The target is a tail fiber assembly protein from Enterobacter sp. R1(2018); the sequence shown may be only one domain of it. Its binding site posed a mixed chemical problem. Aromatic and greasy side chains sat beside acidic ones, and stretches of backbone lay open to hydrogen bonding. A good binder therefore had to bury nonpolar surface without leaving charges or polar groups unanswered. The binder was an antibody Fv, made of a heavy-chain domain (VH) and a light-chain domain (VL).

Everything said here about structure and binding was inferred by computation, not observed in an experiment.

Target sequence: MYFFSNQDGGFYPEDTLKYCKSIGALPDDLVEVSADEYDEFTGANPDGKLPRYNKKMLWVDAPPIQYTREQLIMQAQQKKTAFMVTANQSIAPLQDAIDLGIATEREVACLQLWKKYRVELNRIDTSLAPDIDWPTSPA

Starting binder, VH then VL: VH: EVQLVQSGAEVKKPGESLKISCQSSGYYFNFYWIGWVRQMPGKGLEWMGIIFPSQDVIRYSPSFQGQVTISADKSISTAYLQWSSLKASDTAMYYCVRDEGRRGYRAFDYWGQGTLVTVSS VL: AIQLTQSPSSLSASVGDRVTITCRASQGIKKYLAWYQQKPGKAPKLLIYDASKLQSGVPSRFSGSGSGTDFTLTISSLQPEDFATYYCQQNYELPYTFGGGTKVEIK

Residues are numbered sequentially along each chain. At the outset, VH Tyr28 lay against target Leu50, Pro63 and Ile65, VH Arg103 reached target Thr42 and Gly43, and VL Lys30 paired with target Asp15. This design was the first incumbent. Each variant was compared with the incumbent of its moment and replaced it only if predicted to bind better.

## VH Tyr27Asp, Phe31Leu and Arg103Asp

Variant Tyr27Asp/Phe31Leu/Arg103Asp was annotated as strongly affinity-lowering, by prediction, and the incumbent stayed. Tyr27 had only grazed target Ile65 and Tyr67, while Phe31 packed against target Asp8. Arg103 did more: its side chain hydrogen-bonded to the backbone of target Thr42 and Gly43, and its own backbone bonded to target Tyr38. The variant's contacts could not be modelled with confidence. Swapping a long cation for a short anion probably forfeited the Arg103 side-chain bonds, but the three replacements could not be separated.

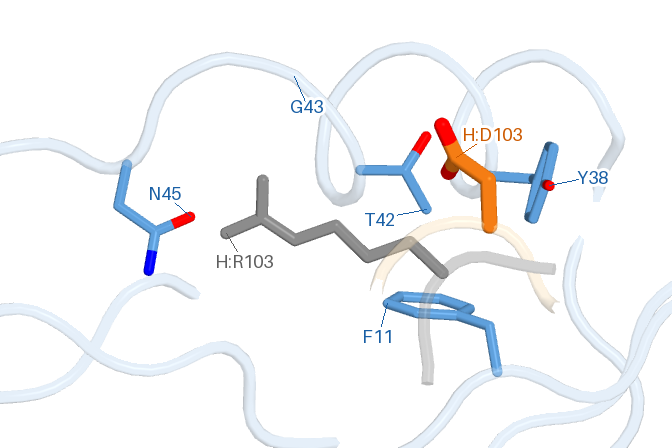
VH Arg103Asp laid onto the incumbent's pose, with the old side chain in gray, the new one in orange and target residues, including Tyr38, Thr42 and Gly43, in blue. In every panel, a dashed line is a polar contact in that particular model; the text follows the consensus of the predictions, so the two can differ.

## VH Tyr28Phe

The Tyr28Phe variant was a predicted drop; it bound the target worse than the incumbent, which was kept. Both side chains packed on target Leu50, Pro63 and Ile65. What disappeared was the hydrogen bond from Tyr28 to the backbone of target Pro63. Since phenylalanine is tyrosine without the hydroxyl, this single replacement suggested that the polar group mattered as well as the ring.

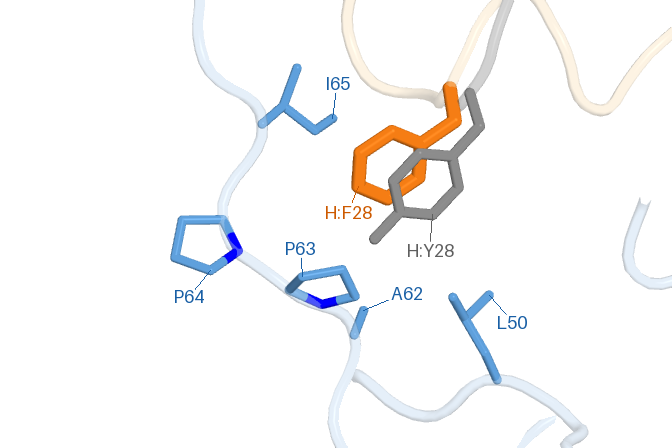
VH Tyr28Phe beside target Leu50, Pro63 and Ile65.

## VH Tyr28Gln and Arg103Tyr

Predicted binding strength for the Tyr28Gln/Arg103Tyr variant seemed far lower than for the incumbent, which remained in place. Tyr28 again started with its packing and its bond to target Pro63, and Arg103 with its bonds around target Thr42 and Gly43. No reliable arrangement emerged for either new side chain. Glutamine is polar but has no aromatic ring, which may have weakened the packing at position 28; the share owed to Arg103Tyr was unknown.

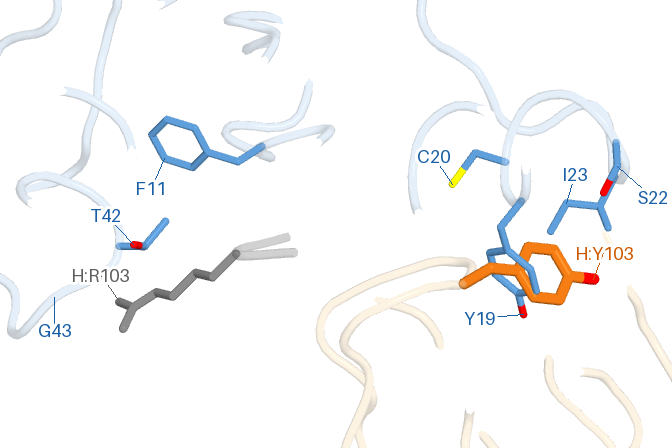
VH Arg103Tyr laid onto the incumbent's pose, near target Phe11, Tyr19, Thr42 and Gly43.

## VH Trp33Ala, Arg102Gly and Arg106Gln

Carrying Trp33Ala, Arg102Gly and Arg106Gln, the binder was predicted to bind far worse than the incumbent, so none was carried forward. Trp33 had touched target Tyr19 only lightly, and Arg106 packed on that same tyrosine. Arg102 packed on target Gly10 and shared a backbone-to-backbone hydrogen bond with target Phe11. The new contacts were too uncertain to read. All three replacements shortened a side chain, so lost contact surface was a plausible cause, though not one that could be assigned to a position.

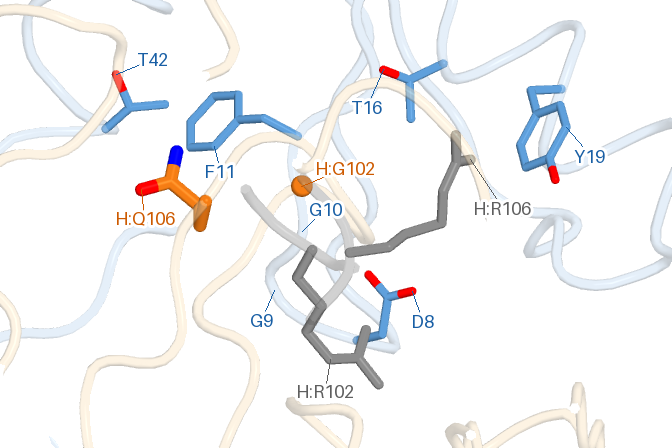
VH Arg102Gly and Arg106Gln near target Gly10, Phe11, Thr16 and Tyr19.

## VL Lys30Trp

Predicted affinity of the binder for the target following Lys30Trp, with the incumbent as reference, decreased, and the lysine was retained. Lys30 had formed a salt bridge with target Asp15 and packed against it. The tryptophan could not be placed confidently. It is large but uncharged, so it could not replace the salt bridge, which probably explained at least part of the loss.

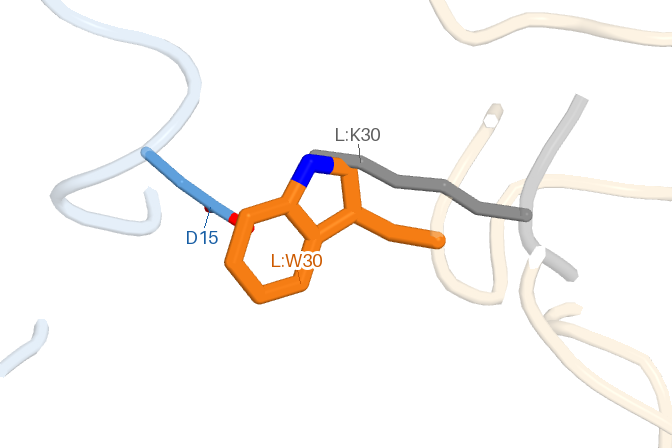
VL Lys30Trp beside target Asp15.

## VH Tyr28Ile and Phe31Thr, with VL Tyr32His

Variant Tyr28Ile/Phe31Thr/Tyr32His was annotated as strongly affinity-lowering in the predictions, leaving the incumbent unchanged. VH Tyr28 and Phe31 had served target Pro63 and Asp8 as before, while VL Tyr32 hydrogen-bonded to target Asp15 and packed on it. The variant's own contacts were unclear. Isoleucine is greasy but cannot form a side-chain hydrogen bond, which fitted a need for tyrosine's hydroxyl at VH position 28. The other two replacements may have contributed too.

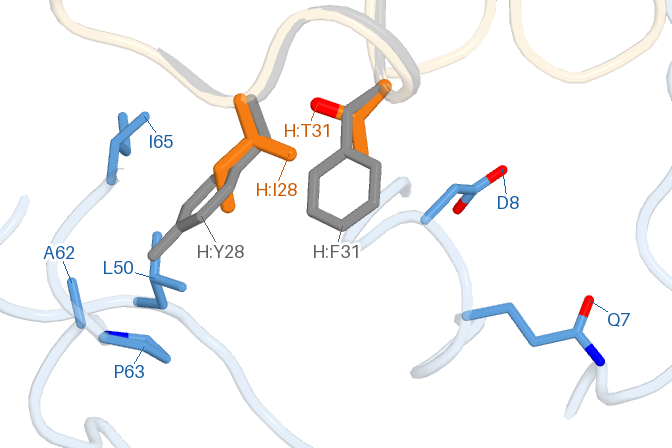
VH Tyr28Ile and Phe31Thr laid onto the incumbent's pose, near target Asp8, Leu50, Pro63 and Ile65.

## VH Gln55Arg, Arg102Asn and Arg103Gln

The Gln55Arg/Arg102Asn/Arg103Gln variant was a predicted keeper; it bound the target better and became the incumbent. Gln55 had merely packed on target Ala25. Arg55 formed a salt bridge with target Asp8, hydrogen-bonded to the backbone of Ala25 and packed on Pro27. Asn102 preserved the contacts with target Gly10 and Phe11, while Gln103 gave up the earlier bonds for one to the backbone of Gly9. The new charge pair was a likely benefit, but the whole pose shifted and the replacements came together, so credit stayed shared.

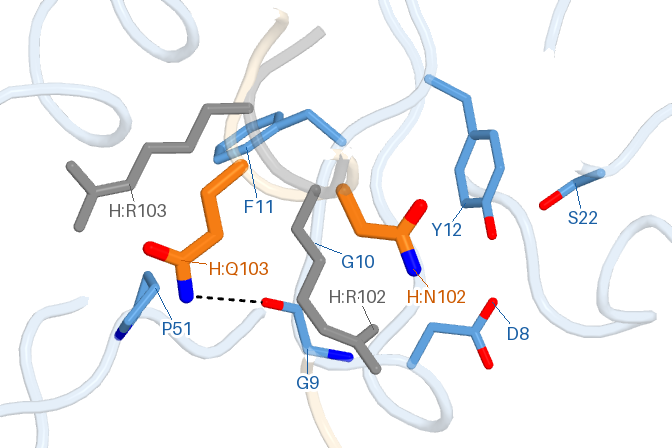
VH Arg102Asn and Arg103Gln near target Gly9, Gly10 and Phe11.

## VH Phe31Gly and Arg59Tyr

Predicted binding strength for the Phe31Gly/Arg59Tyr variant seemed far lower than for the incumbent, which was kept. In the new pose Phe31 packed on target Asp8 and Gly9, and the Arg59 side chain hydrogen-bonded to the backbone of target Lys21 and Ile23. Neither replacement had a dependable modelled position. Glycine has no side chain with which to fill Phe31's place, a probable cost, but the effect of Arg59Tyr could not be split off.

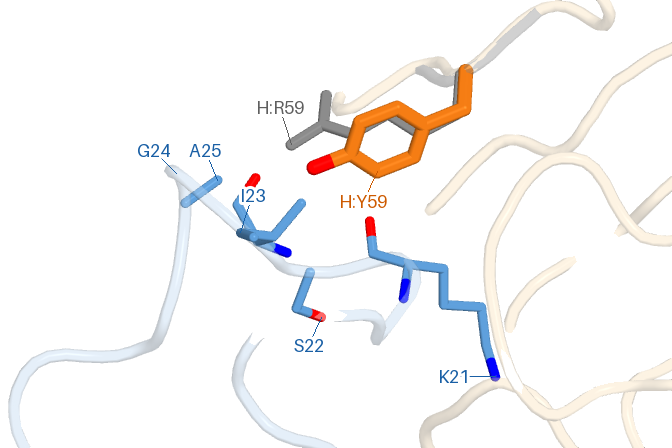
VH Arg59Tyr laid onto the incumbent's pose, near target Lys21, Ser22 and Ile23.

## VH Val57Gly and Asn102Asp

Carrying Val57Gly and Asn102Asp, the binder was predicted to bind far worse than the incumbent, and both were set aside. Val57 had packed on target Ala25; Asn102 packed on target Gly10 and paired backbone to backbone with Phe11. The outcome's structure was not resolved with confidence. Glycine removed a nonpolar side chain, and aspartate brought a negative charge to a site that already held target Asp8. Either could have hurt.

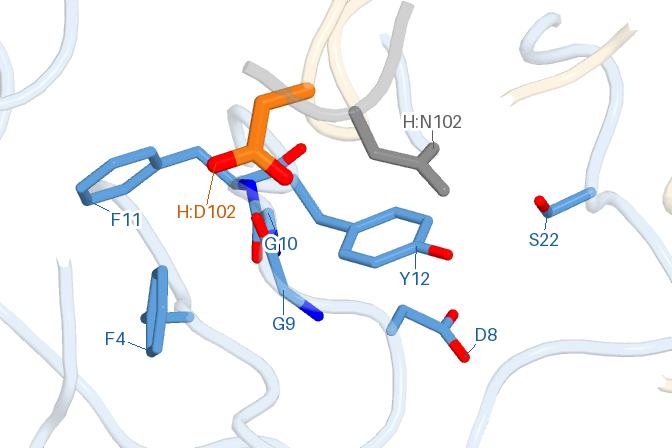
VH Asn102Asp laid onto the incumbent's pose, near target Asp8, Gly10 and Phe11.

## VH Arg55Phe and Gln103Arg, with VL Tyr92Asp

Predicted affinity of the binder for the target following Arg55Phe, Gln103Arg and Tyr92Asp, with the incumbent as reference, decreased greatly, so the incumbent stood. VH Arg55 had held its salt bridge to target Asp8, and Gln103 its bond to the backbone of Gly9. VL Tyr92 had only light contact with target Thr16 and Tyr19. The new contacts could not be trusted. Phenylalanine cannot form a salt bridge, a likely source of loss, but this mixture alone could not prove it.

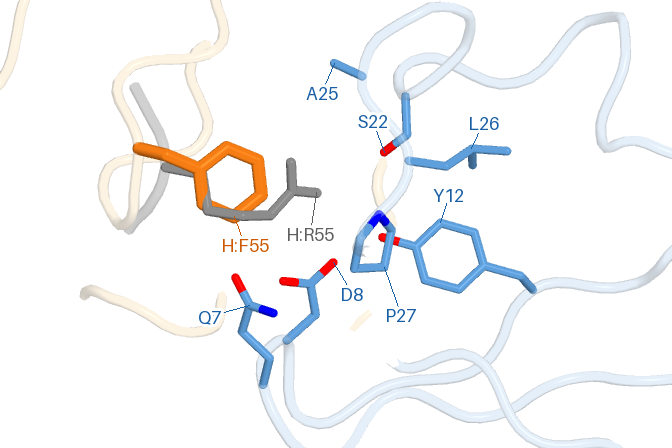
VH Arg55Phe laid onto the incumbent's pose, near target Asp8, Ala25 and Pro27.

## VH Gly101Val and Tyr105His

Variant Gly101Val/Tyr105His was annotated as affinity-enhancing, again by prediction, and became the incumbent. Gly101 had scarcely met target Phe11 and Lys21, whereas Val101 packed on target Tyr19. Tyr105 lost its packing on target Pro13 and Thr16 and its hydrogen bond to Thr16; His105 made no steady contact in return. Elsewhere VH Trp33 gained packing on target Ile23. Added nonpolar contact from valine may have outweighed the losses, though the two replacements were never tested apart.

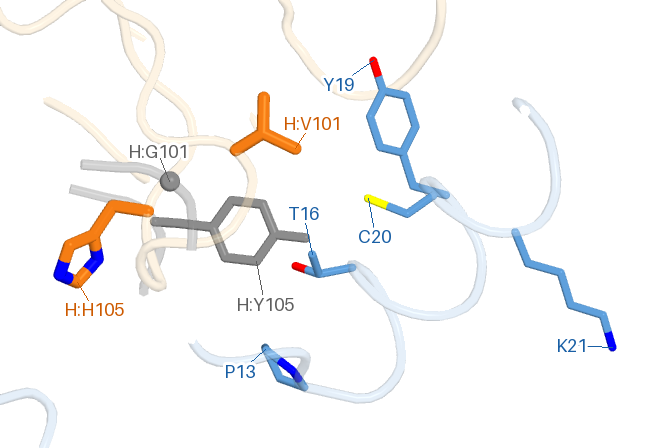
VH Gly101Val and Tyr105His near target Pro13, Thr16 and Tyr19.

## VH Gly26Leu and Phe31Trp

The Gly26Leu/Phe31Trp variant was a clear predicted drop; it bound the target far worse, and the incumbent stayed. Gly26 had used its backbone to bond with target Tyr67; Leu26 bonded with Gln66 instead and packed on Thr68. Trp31 kept Phe31's packing on target Asp8 and Gly9, and added Leu50 and a bond to the backbone of Gln7. Tyr28, however, lost its packing on target Ile65. These contacts did not explain so large a fall.

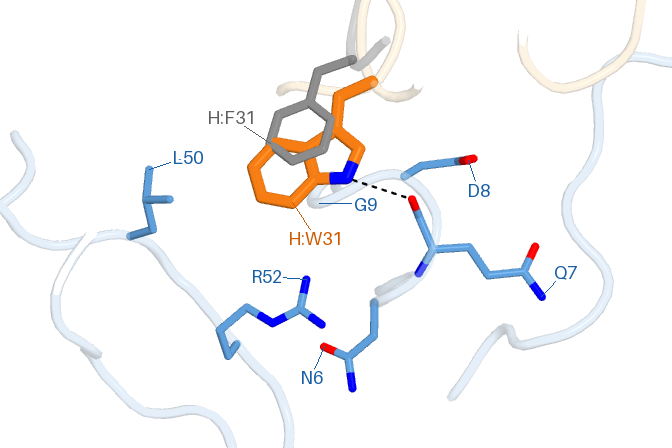
VH Phe31Trp near target Gln7, Asp8, Gly9 and Leu50.

## VL Tyr92Asp

Predicted binding strength for the Tyr92Asp variant seemed level with the incumbent, which was not replaced. Both tyrosine and aspartate made only slight contact with target Tyr19, which fitted the small effect. The model also lost the VL Lys30 salt bridge to target Asp15 and a VH Ser77 hydrogen bond to target Gln71, and the contacts did not show why this cost nothing.

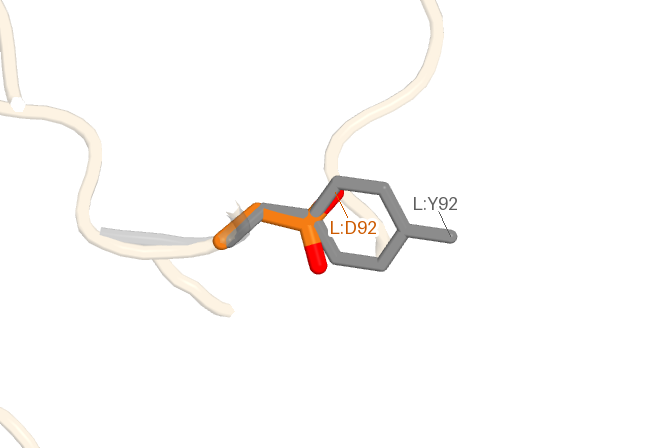
VL Tyr92Asp, with no target residue close enough to be drawn.

## VH Arg55Phe

Carrying Arg55Phe, the binder was predicted to bind far worse than the incumbent, so arginine stayed. Arg55 had bonded to target Gln7 and to the backbone of Ala25, bridged to Asp8 and packed on Pro27. The phenylalanine's contacts were not confidently modelled. Losing the positive charge opposite Asp8 was the likeliest reason, and here no other replacement clouded the result.

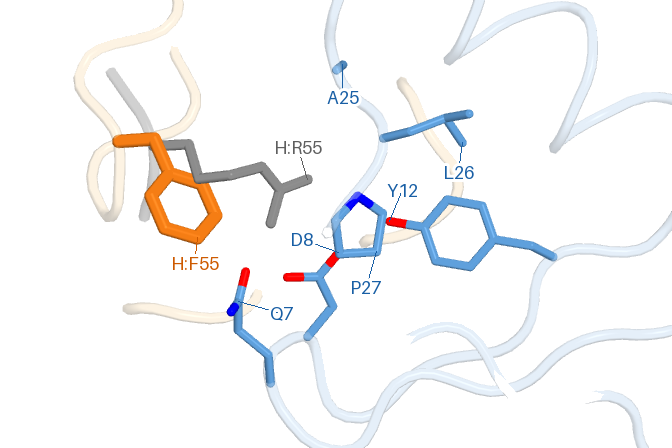
VH Arg55Phe laid onto the incumbent's pose, near target Gln7, Asp8, Ala25 and Pro27.

## VH Trp33Phe

Predicted affinity of the binder for the target following Trp33Phe, with the incumbent as reference, increased, and the variant became the incumbent. Both aromatic side chains packed on target Ile23 and Ala25. With phenylalanine, VH Arg55 also gained packing on target Leu26 and a bond to its backbone, while VH Phe52 lost its packing on Asp8. The smaller ring may have suited the space better while staying nonpolar.

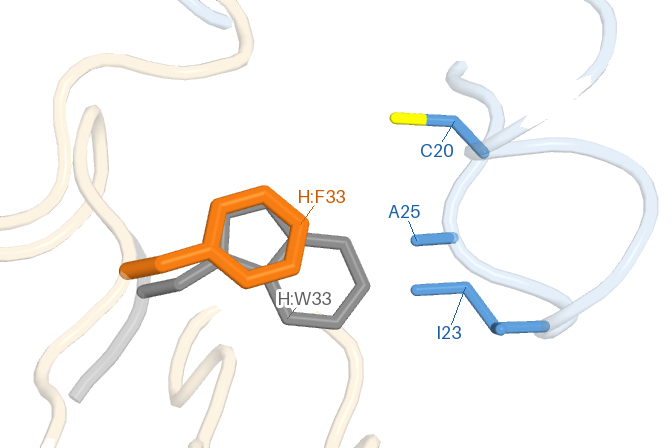
VH Trp33Phe near target Cys20, Ile23 and Ala25.

## The best design

The Trp33Phe variant was the best overall, predicted to bind far better than the starting design. It carried six VH replacements: Trp33Phe, Gln55Arg, Gly101Val, Arg102Asn, Arg103Gln and Tyr105His. VL was unchanged.

Best binder, VH then VL: VH: EVQLVQSGAEVKKPGESLKISCQSSGYYFNFYFIGWVRQMPGKGLEWMGIIFPSRDVIRYSPSFQGQVTISADKSISTAYLQWSSLKASDTAMYYCVRDEVNQGHRAFDYWGQGTLVTVSS VL: AIQLTQSPSSLSASVGDRVTITCRASQGIKKYLAWYQQKPGKAPKLLIYDASKLQSGVPSRFSGSGSGTDFTLTISSLQPEDFATYYCQQNYELPYTFGGGTKVEIK

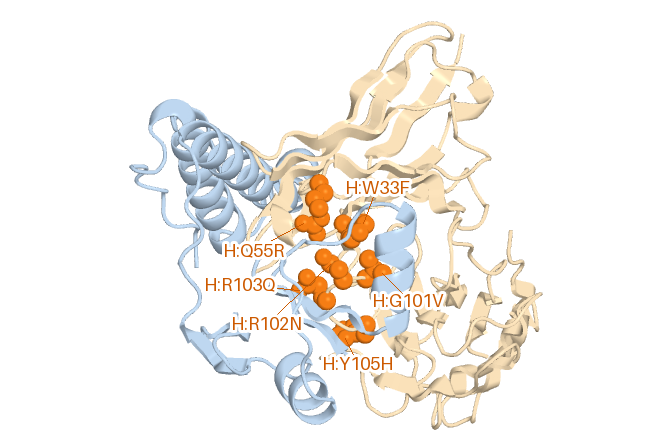
The whole final complex, with the target in pale blue, the binder in pale orange and the side chains that differ from the start as orange spheres.

## What this target wants from a binder

The predictions favored a positive charge at VH position 55, where arginine met target Asp8 and the neighboring backbone; phenylalanine there was costly even alone. They favored tyrosine at VH 28, whose ring and hydroxyl both appeared useful, and lysine at VL 30, facing target Asp15.

At VH 33, an aromatic side chain against target Ile23 and Ala25 was favored, with phenylalanine preferred to tryptophan. Phe31 was best left alone: leucine, threonine, glycine and tryptophan all appeared in losing variants, though always with other replacements.

In the third heavy-chain loop, valine at 101, asparagine at 102 and glutamine at 103 belonged to winning combinations, so their separate worth was unproven. Asparagine at 102 kept the backbone pairing with target Phe11, while aspartate and glycine there appeared only in losing mixtures. VL 92 seemed tolerant, at least of aspartate.

The broad advice was to answer the target's acids with positive charge, keep nonpolar side chains on its greasy patch, and avoid trading away a polar group that already had a partner. More contacts did not guarantee a better prediction, as Gly26Leu with Phe31Trp showed.